# Substitutions in a minibinder against a DUF1905 protein

The target is a DUF1905 domain-containing protein from the Microgenomates group.

Target sequence, possibly one domain of the protein: MQKTFTFSEQIFIYPGKAAWHFVTVPTKIASEIDYYFEHAKRGWGSLRVSVLVGRTTWETSIFPNKKTKTYLLPLKAAVRTTENLVAGENCTIALTLADN

Starting binder sequence: MNFNSEDEKEFEIKVGDKKVRVYAHKVDDLEKYMLFMVEVYDIDSNKYLAIVLEASKKSSKYQILLELNETEEEKLELDDKEMEKIAEEIKKNF

Computed backbone of the complex, before any changes:
Amino acid sequence: MQKTFTFSEQIFIYPGKAAWHFVTVPTKIASEIDYYFEHAKRGWGSLRVSVLVGRTTWETSIFPNKKTKTYLLPLKAAVRTTENLVAGENCTIALTLADN
Amino acid sequence: MNFNSEDEKEFEIKVGDKKVRVYAHKVDDLEKYMLFMVEVYDIDSNKYLAIVLEASKKSSKYQILLELNETEEEKLELDDKEMEKIAEEIKKNF
């Protein structure tokens, strides 16, 4: 089974020595992901995803924030450079998850 | 489901008096710093720590940017030396 979830969310930074960028998978989408893919979760609940932003696709994982019932999606620097992604702006994201 | 990609590793290590299983995802790799999403389980207690970890490429320095644990009761407590050893072992795997 394969499903694609599309949403638009603001890019934000968790500041460290470098500025690390993320988007939140909102609760409605997170709940749908959980309903279909609970069995595909690994460790404490991470899920492997294929991400499309603009014209760029890459593989990564989403990580649950159980306090907020959301997922954290990292936006790596190479993708941000290619797609001109800037913190504070909205980003339209397509997440594709598959199981066997 | 097993970790089976170049950006994901798992291993076991002893830190202090604890035996832990570590799951690490390399999120990004910049000139001076790497970012990881990390889960550390104490095998005996089943307590765990789920974190966003920034690690220096040139030293043993690290910073926990965010803790993702749901509650404090489940949380594995690690001192600075234990965390430093875990962060160094993570870097060796990537």

All structures here are modeled, and every effect on binding is a prediction drawn from them, not a measurement.

## 1. What does M to F at position 1 do?

The binder's M1 sits in a loop, against target A40 and R42. With phenylalanine there, computed binding goes down sharply. The model finds no reliable placement for the binder. A rigid ring may fit less readily than flexible methionine, though the contacts hardly explain so large an effect.

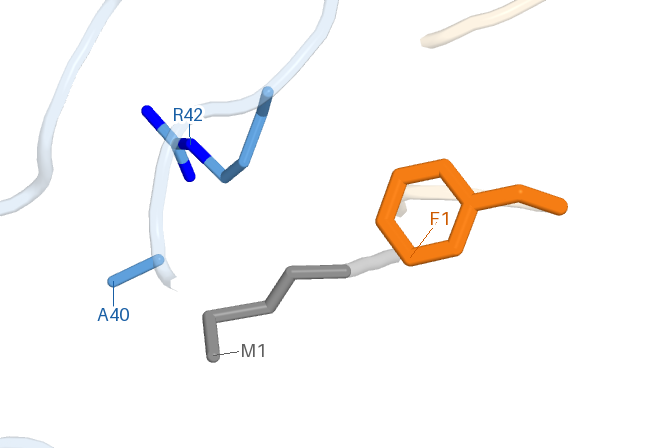
M to F at position 1 is laid onto the earlier pose near target A40 and R42, with the old side chain gray, the new one orange and target residues blue. These views use one predicted model apiece and draw its polar contacts as dashes; the text follows the consensus of the predictions, so the two can differ.

## 2. What follows from D to E at position 7, Y to F at 33 and E to D at 70?

In the binder's loops, D7 forms a salt bridge with target R48 and E70 touches target K66. Y33, on its third strand, lies against target K17 and W20.

The variant comes out behind in the prediction. E7 holds no lasting contact, F33 keeps only K17, and D70 still meets K66. Binder Y41 gains a hydrogen bond to the target's W44 backbone, but binder E54 stops packing against G16 and K17. The lost salt bridge and looser packing may both contribute.

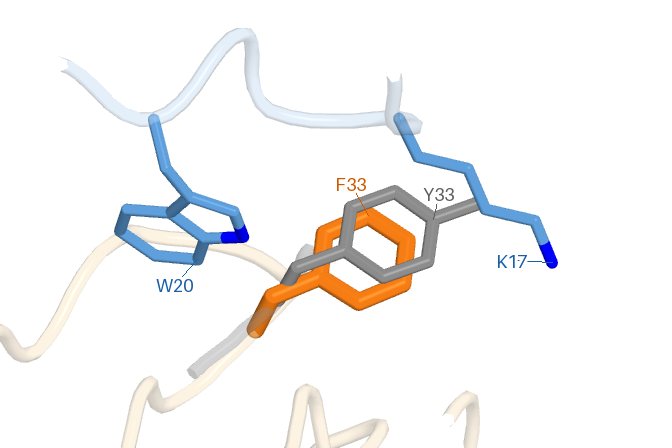
Y to F at position 33 is shown with target K17 and W20.

## 3. How does Y to F at position 33 fare alone?

This removes just the hydroxyl from the binder residue beside target K17 and W20. The substitution is predicted to destabilize the complex severely, and no trustworthy arrangement emerges. The position may need a polar group, but the contacts do not show why this does worse than the combination in trial 2.

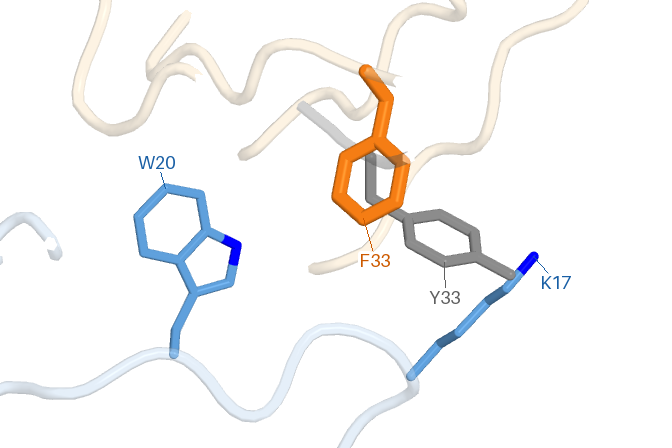
Y to F at position 33 appears beside target K17 and W20.

## 4. What about E to K at position 54?

E54, on the binder's fourth strand, nestles against target G16, K17 and W20. It hydrogen-bonds to W20 and to the backbone of K17 and A18.

Lysine comes out far behind in the prediction, with the binder's position left uncertain. Glutamate accepts hydrogen bonds, whereas charged lysine only donates them, so it probably cannot serve the same partners.

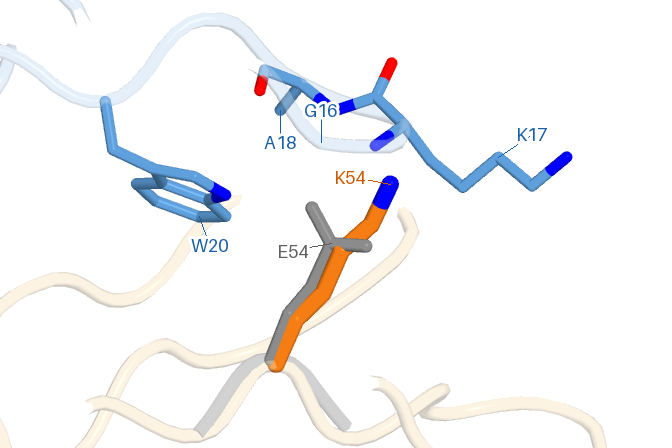
E to K at position 54 is overlaid on the earlier pose, with target G16, K17, A18 and W20.

## 5. What happens with E to R at position 8?

From the binder's first strand, E8 makes salt bridges with target R42 and R48 and a hydrogen bond with S61. Computed binding goes down steeply. R8 only grazes R48, and a new contact between binder M37 and target P74 does not compensate. The likely cause is a positive charge placed where target arginines had an acidic partner.

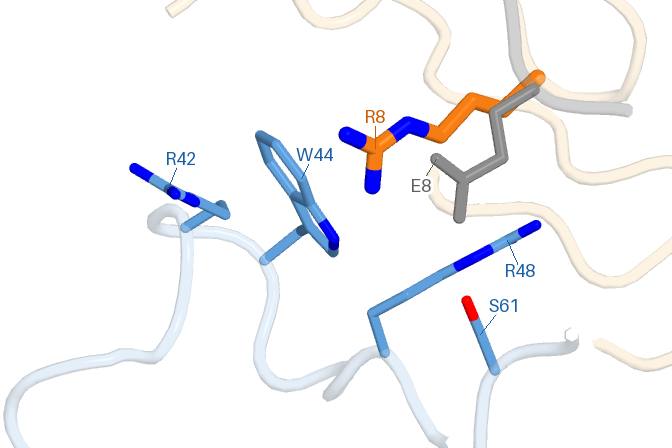
E to R at position 8 is drawn with target R42, W44, R48 and S61.

## 6. What comes of L to F at position 30, L to F at 35 and L to R at 68?

The binder's loop residue L30 touches target W20, its third-strand L35 meets W20 and F22, and its loop residue L68 rests on W44. Together the substitutions are predicted to destabilize the complex greatly. No dependable binding geometry remains. Larger side chains may crowd these aromatic residues, but no single substitution can be blamed.

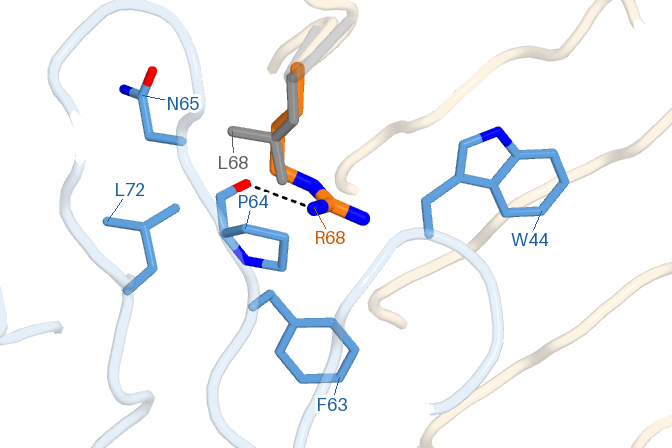
L to R at position 68 is shown among target W44, F63, P64, N65 and L72.

## 7. How does L to V at position 35 compare?

Binder L35 spans the rings of target W20 and F22. Valine comes out behind in the prediction. It keeps W20 but loses F22, while binder L30 and Y33 lose W20 and binder E54 loses G16. Leucine's extra reach seems to help seat the surrounding residues too.

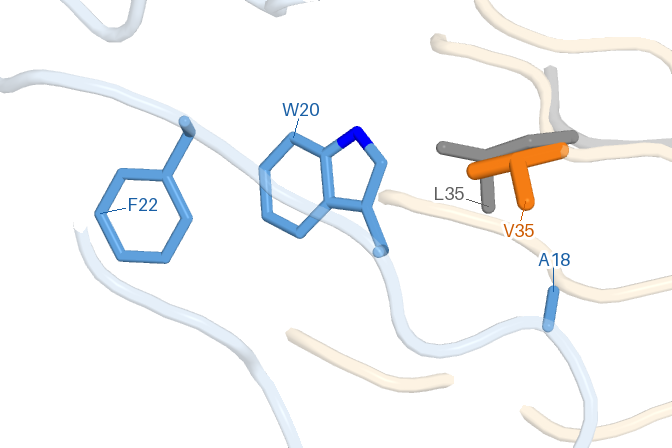
L to V at position 35 appears with target A18, W20 and F22.

## 8. What about H to F at position 25, L to F at 35 and L to W at 68?

H25, on the binder's second strand, hydrogen-bonds to target S61 and leans on F63. Binder L35 contacts target W20 and F22, and L68 contacts W44.

Computed binding goes down by a wide margin, and the model cannot settle on a complex. Phenylalanine cannot make histidine's hydrogen bond, and all the replacements add bulk. F35 also features in trial 6, which makes it a suspect, though it is never tested alone.

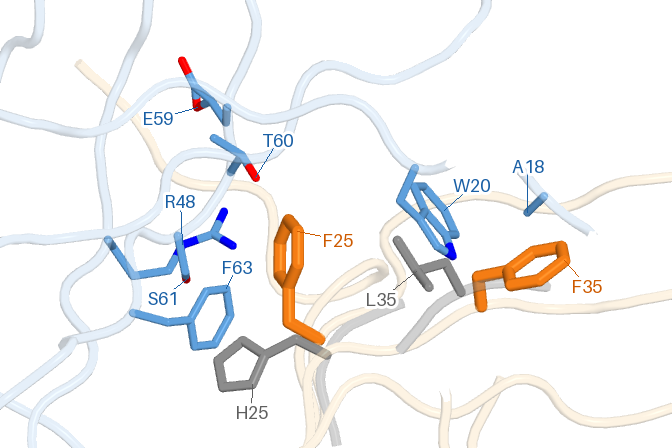
H to F at position 25 and L to F at 35 are drawn with target residues including W20, S61 and F63.

## 9. What does E to F at position 54 do?

An aromatic ring replaces the binder carboxylate that bonds to target K17, A18 and W20. The prediction puts this variant far behind, without a credible docking position. A ring could in principle pack against tryptophan, but it probably cannot make up for the missing hydrogen bonds.

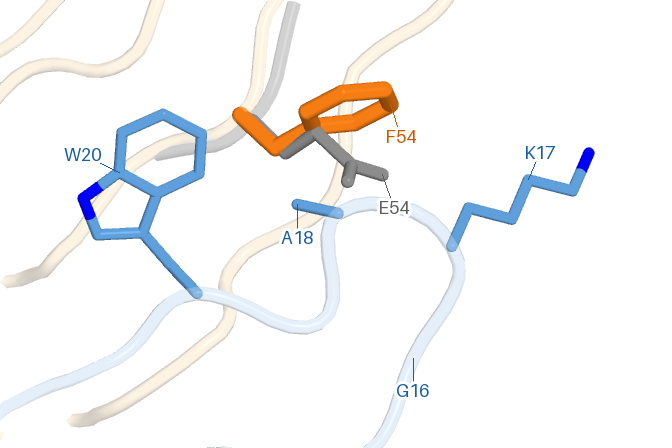
E to F at position 54 is shown near target G16, K17, A18 and W20.

## 10. And E to L at position 54?

Leucine is closer in size to the binder's glutamate, which fits against target G16, K17 and W20. It is predicted to destabilize the complex heavily, leaving the binding mode unresolved. Alongside lysine and phenylalanine, this suggests that the site needs a hydrogen-bond acceptor as well as a filled space.

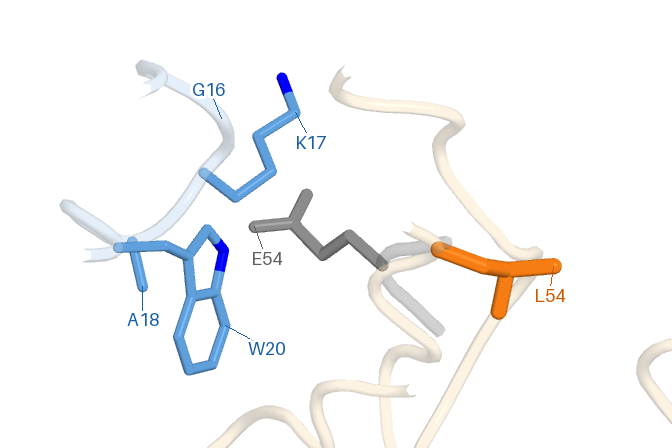
E to L at position 54 is superposed on the earlier pose, beside target G16, K17, A18 and W20.

## 11. What follows from L to K at position 66?

L66, on the binder's fifth strand, lies against target Y14. Computed binding goes up, and this variant becomes the baseline. Binder K66 keeps the Y14 contact, and binder M37 gains one with target W44. Lysine may suit the spot because its carbon chain can rest on the ring while its charged tip stays in water.

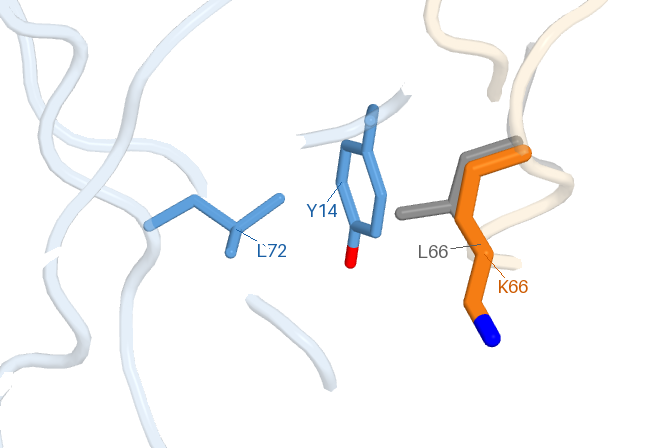
L to K at position 66 appears with target Y14 and L72.

## 12. What happens with L to M at position 30, L to S at 65 and L to Y at 68?

In the new baseline, binder L30 touches target W20, fifth-strand L65 covers Y14, G16 and W20, and L68 meets L72. The combination comes out well behind in the prediction, by a large margin, and yields no convincing complex. Small, polar serine may leave a gap at position 65, although the other substitutions could also be responsible.

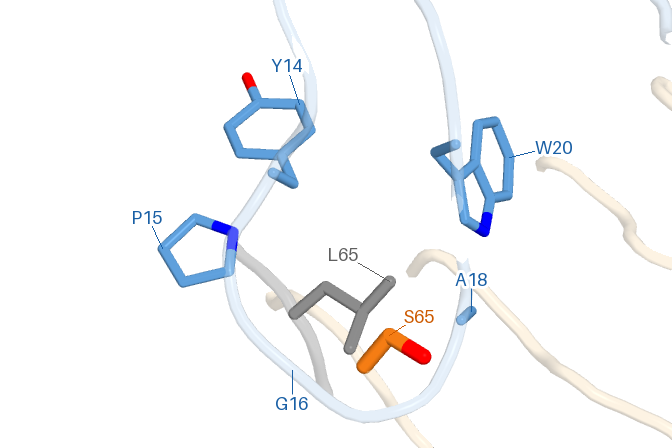
L to S at position 65 is drawn with target Y14, P15, G16, A18 and W20.

## 13. What comes of V to A at position 27, Y to W at 41 and E to H at 54?

The binder's second-strand V27 contacts target P74, and its third-strand Y41 only brushes G43 and W44. E54 has its hydrogen bonds to target K17, A18 and W20.

Computed binding is about unchanged, so the baseline stays. A27 keeps P74, W41 settles against W44, and H54 retains only the hydrogen bond to W20. Other contacts come and go. Histidine can accept a hydrogen bond, which may be why it is tolerated here, but gains from the accompanying substitutions could mask a cost.

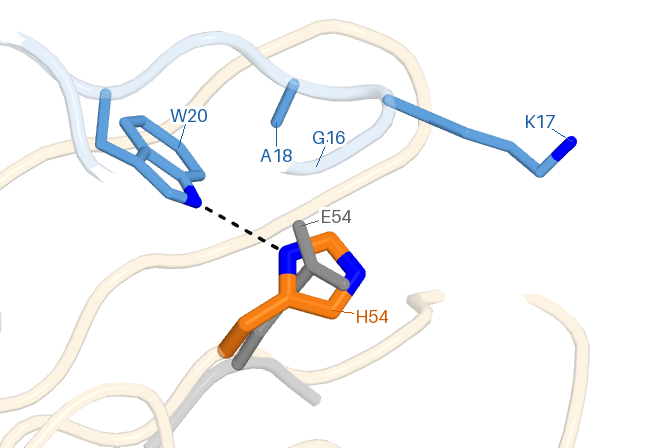
E to H at position 54 is shown with target G16, K17, A18 and W20.

## 14. How does E to F at position 39 fare?

E39, on the binder's third strand, touches target W44 and hydrogen-bonds to its backbone. The prediction comes out roughly level, and the substitution is not kept. F39 lies against W44 without the hydrogen bond, and binder M37 loses W44. Aromatic packing may about repay those losses.

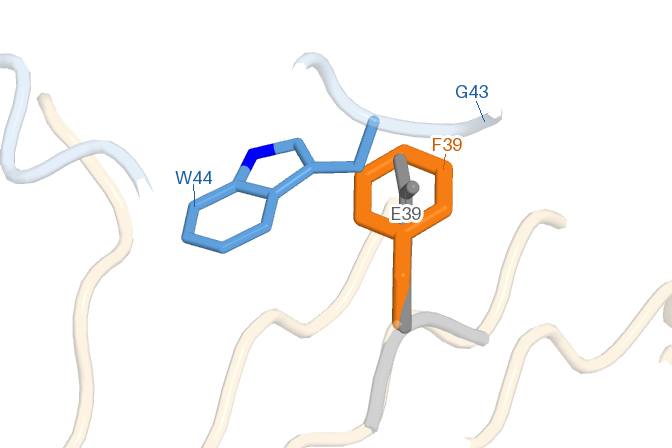
E to F at position 39 appears beside target G43 and W44.

## 15. What about D to N at position 7, M to T at 37 and E to Q at 70?

Binder D7 pairs with target R48, third-strand M37 reaches F22, W44 and F63, and E70 touches target K66. These substitutions are predicted to destabilize the complex.

N7 has no persistent partner, T37 keeps only F63, and Q70 stays by target K66. Binder F3 also shifts from target R42 to R48. Losing the salt bridge and methionine's reach are both plausible causes. As in trial 2, a close relative of aspartate fails to hold R48.

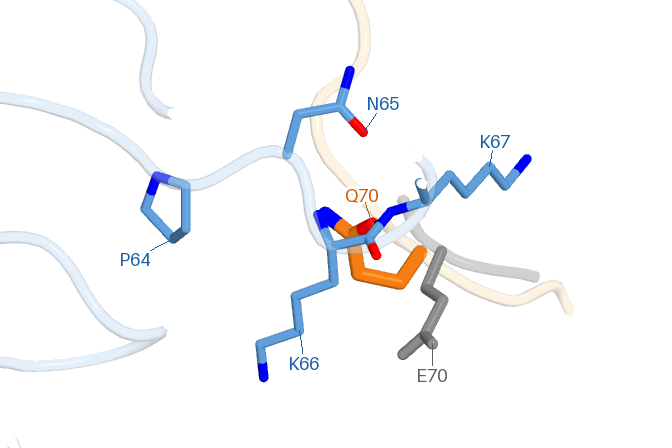
E to Q at position 70 is drawn with target P64, N65, K66 and K67.

## 16. What follows from F to M at position 3, V to A at 52 and E to R at 54?

The binder's loop residue F3 rests against target R42, fourth-strand V52 meets Y14, and E54 bonds to K17, A18 and W20. Computed binding goes down drastically, and the model cannot place the binder with any assurance. Arginine, like lysine, is a poor hydrogen-bond acceptor, so R54 is a likely contributor, though its effect is not isolated.

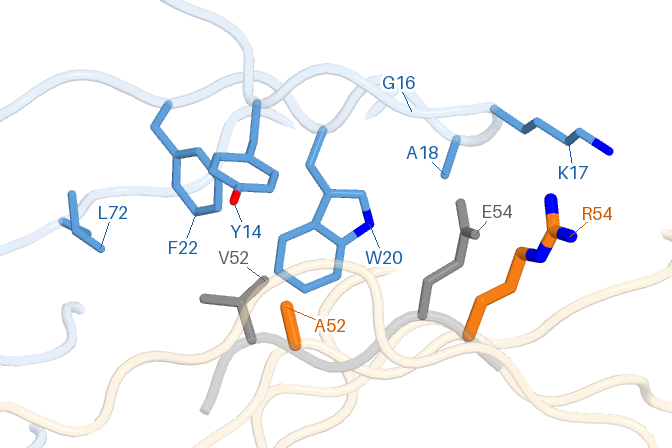
E to R at position 54 and V to A at 52 are shown with target residues including Y14, K17, W20 and F22.

## 17. What does L to V at position 65 do?

Binder L65 sits against target Y14, G16 and W20. The variant falls behind the baseline in the prediction. V65 merely skims those residues and P15, and binder M37 loses target W44. As at position 35, valine appears too short to do leucine's job.

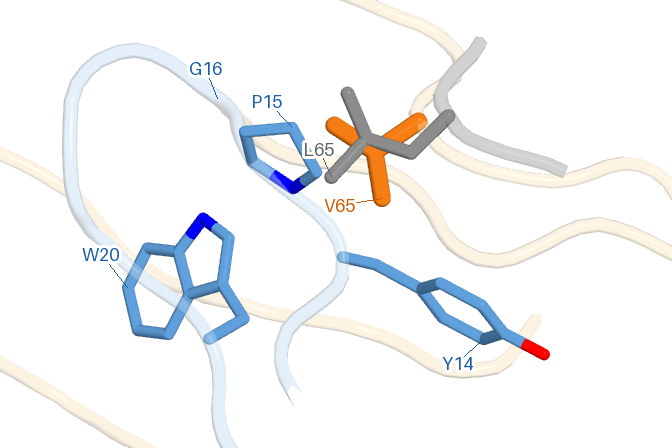
L to V at position 65 appears with target Y14, P15, G16 and W20.

## 18. What happens with L to D at position 30, Y to N at 33 and E to F at 39?

Binder L30 touches target W20, Y33 touches K17 and W20, and E39 contacts W44 and bonds to its backbone. The set is predicted to stabilize the complex and becomes the baseline.

D30 has only faint contact with A18 and W20, N33 keeps K17 and W20, and F39 lies against W44. Binder D28 gains a salt bridge with target R80, and binder V27 reaches F63. Binder M37 trades W44 for L72, which binder L68 loses.

F39 alone made little difference in trial 14, so the polar residues at 30 and 33 may be helping the nearby D28 settle into place. Their separate shares are unknown.

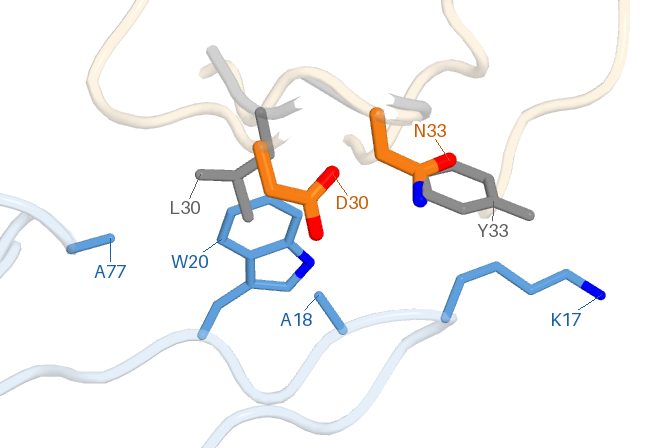
Y to N at position 33 and L to D at 30 are drawn with target K17, A18, W20 and A77.

## The best design and what the target favors

The design from trial 18 is the best overall, far ahead of the start in the prediction and with a confidently modeled interface. It carries L to D at position 30, Y to N at 33, E to F at 39 and L to K at 66.

Final binder sequence: MNFNSEDEKEFEIKVGDKKVRVYAHKVDDDEKNMLFMVFVYDIDSNKYLAIVLEASKKSSKYQILKELNETEEEKLELDDKEMEKIAEEIKKNF

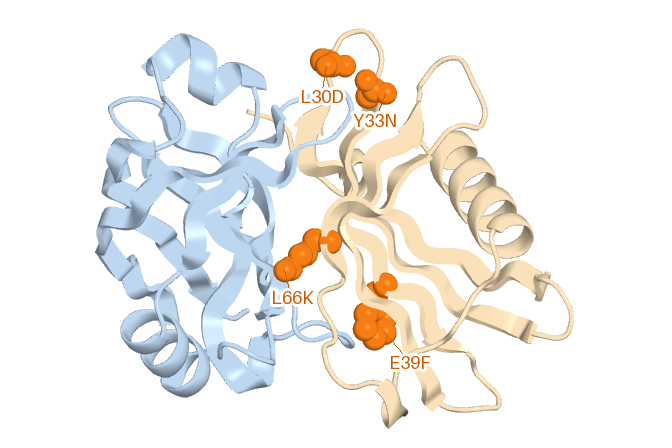
The whole final complex shows the target in pale blue and the binder in pale orange, with side chains that differ from the start as orange spheres.

The predictions favor acidic binder residues facing the target's arginines: D7 at R48, E8 at R42 and R48, and D28 at R80. At binder position 54 they favor a hydrogen-bond acceptor, with glutamate engaging both target W20 and the K17 and A18 backbone.

Against the target's aromatic residues, they favor nonpolar side chains with enough reach: binder L35 at W20 and F22, L65 at Y14 and W20, and probably M37 at F63. Lysine suits binder position 66 beside target Y14, and either glutamate or phenylalanine serves at 39 beside W44. Polar D30 and N33 are favored in combination with F39.

The predictions argue against arginine at binder position 8, positive or purely nonpolar side chains at 54, valine at 35 or 65, and phenylalanine at 1 or 33. Added bulk at 35 and 68 also looks risky, though that evidence comes only from combined substitutions.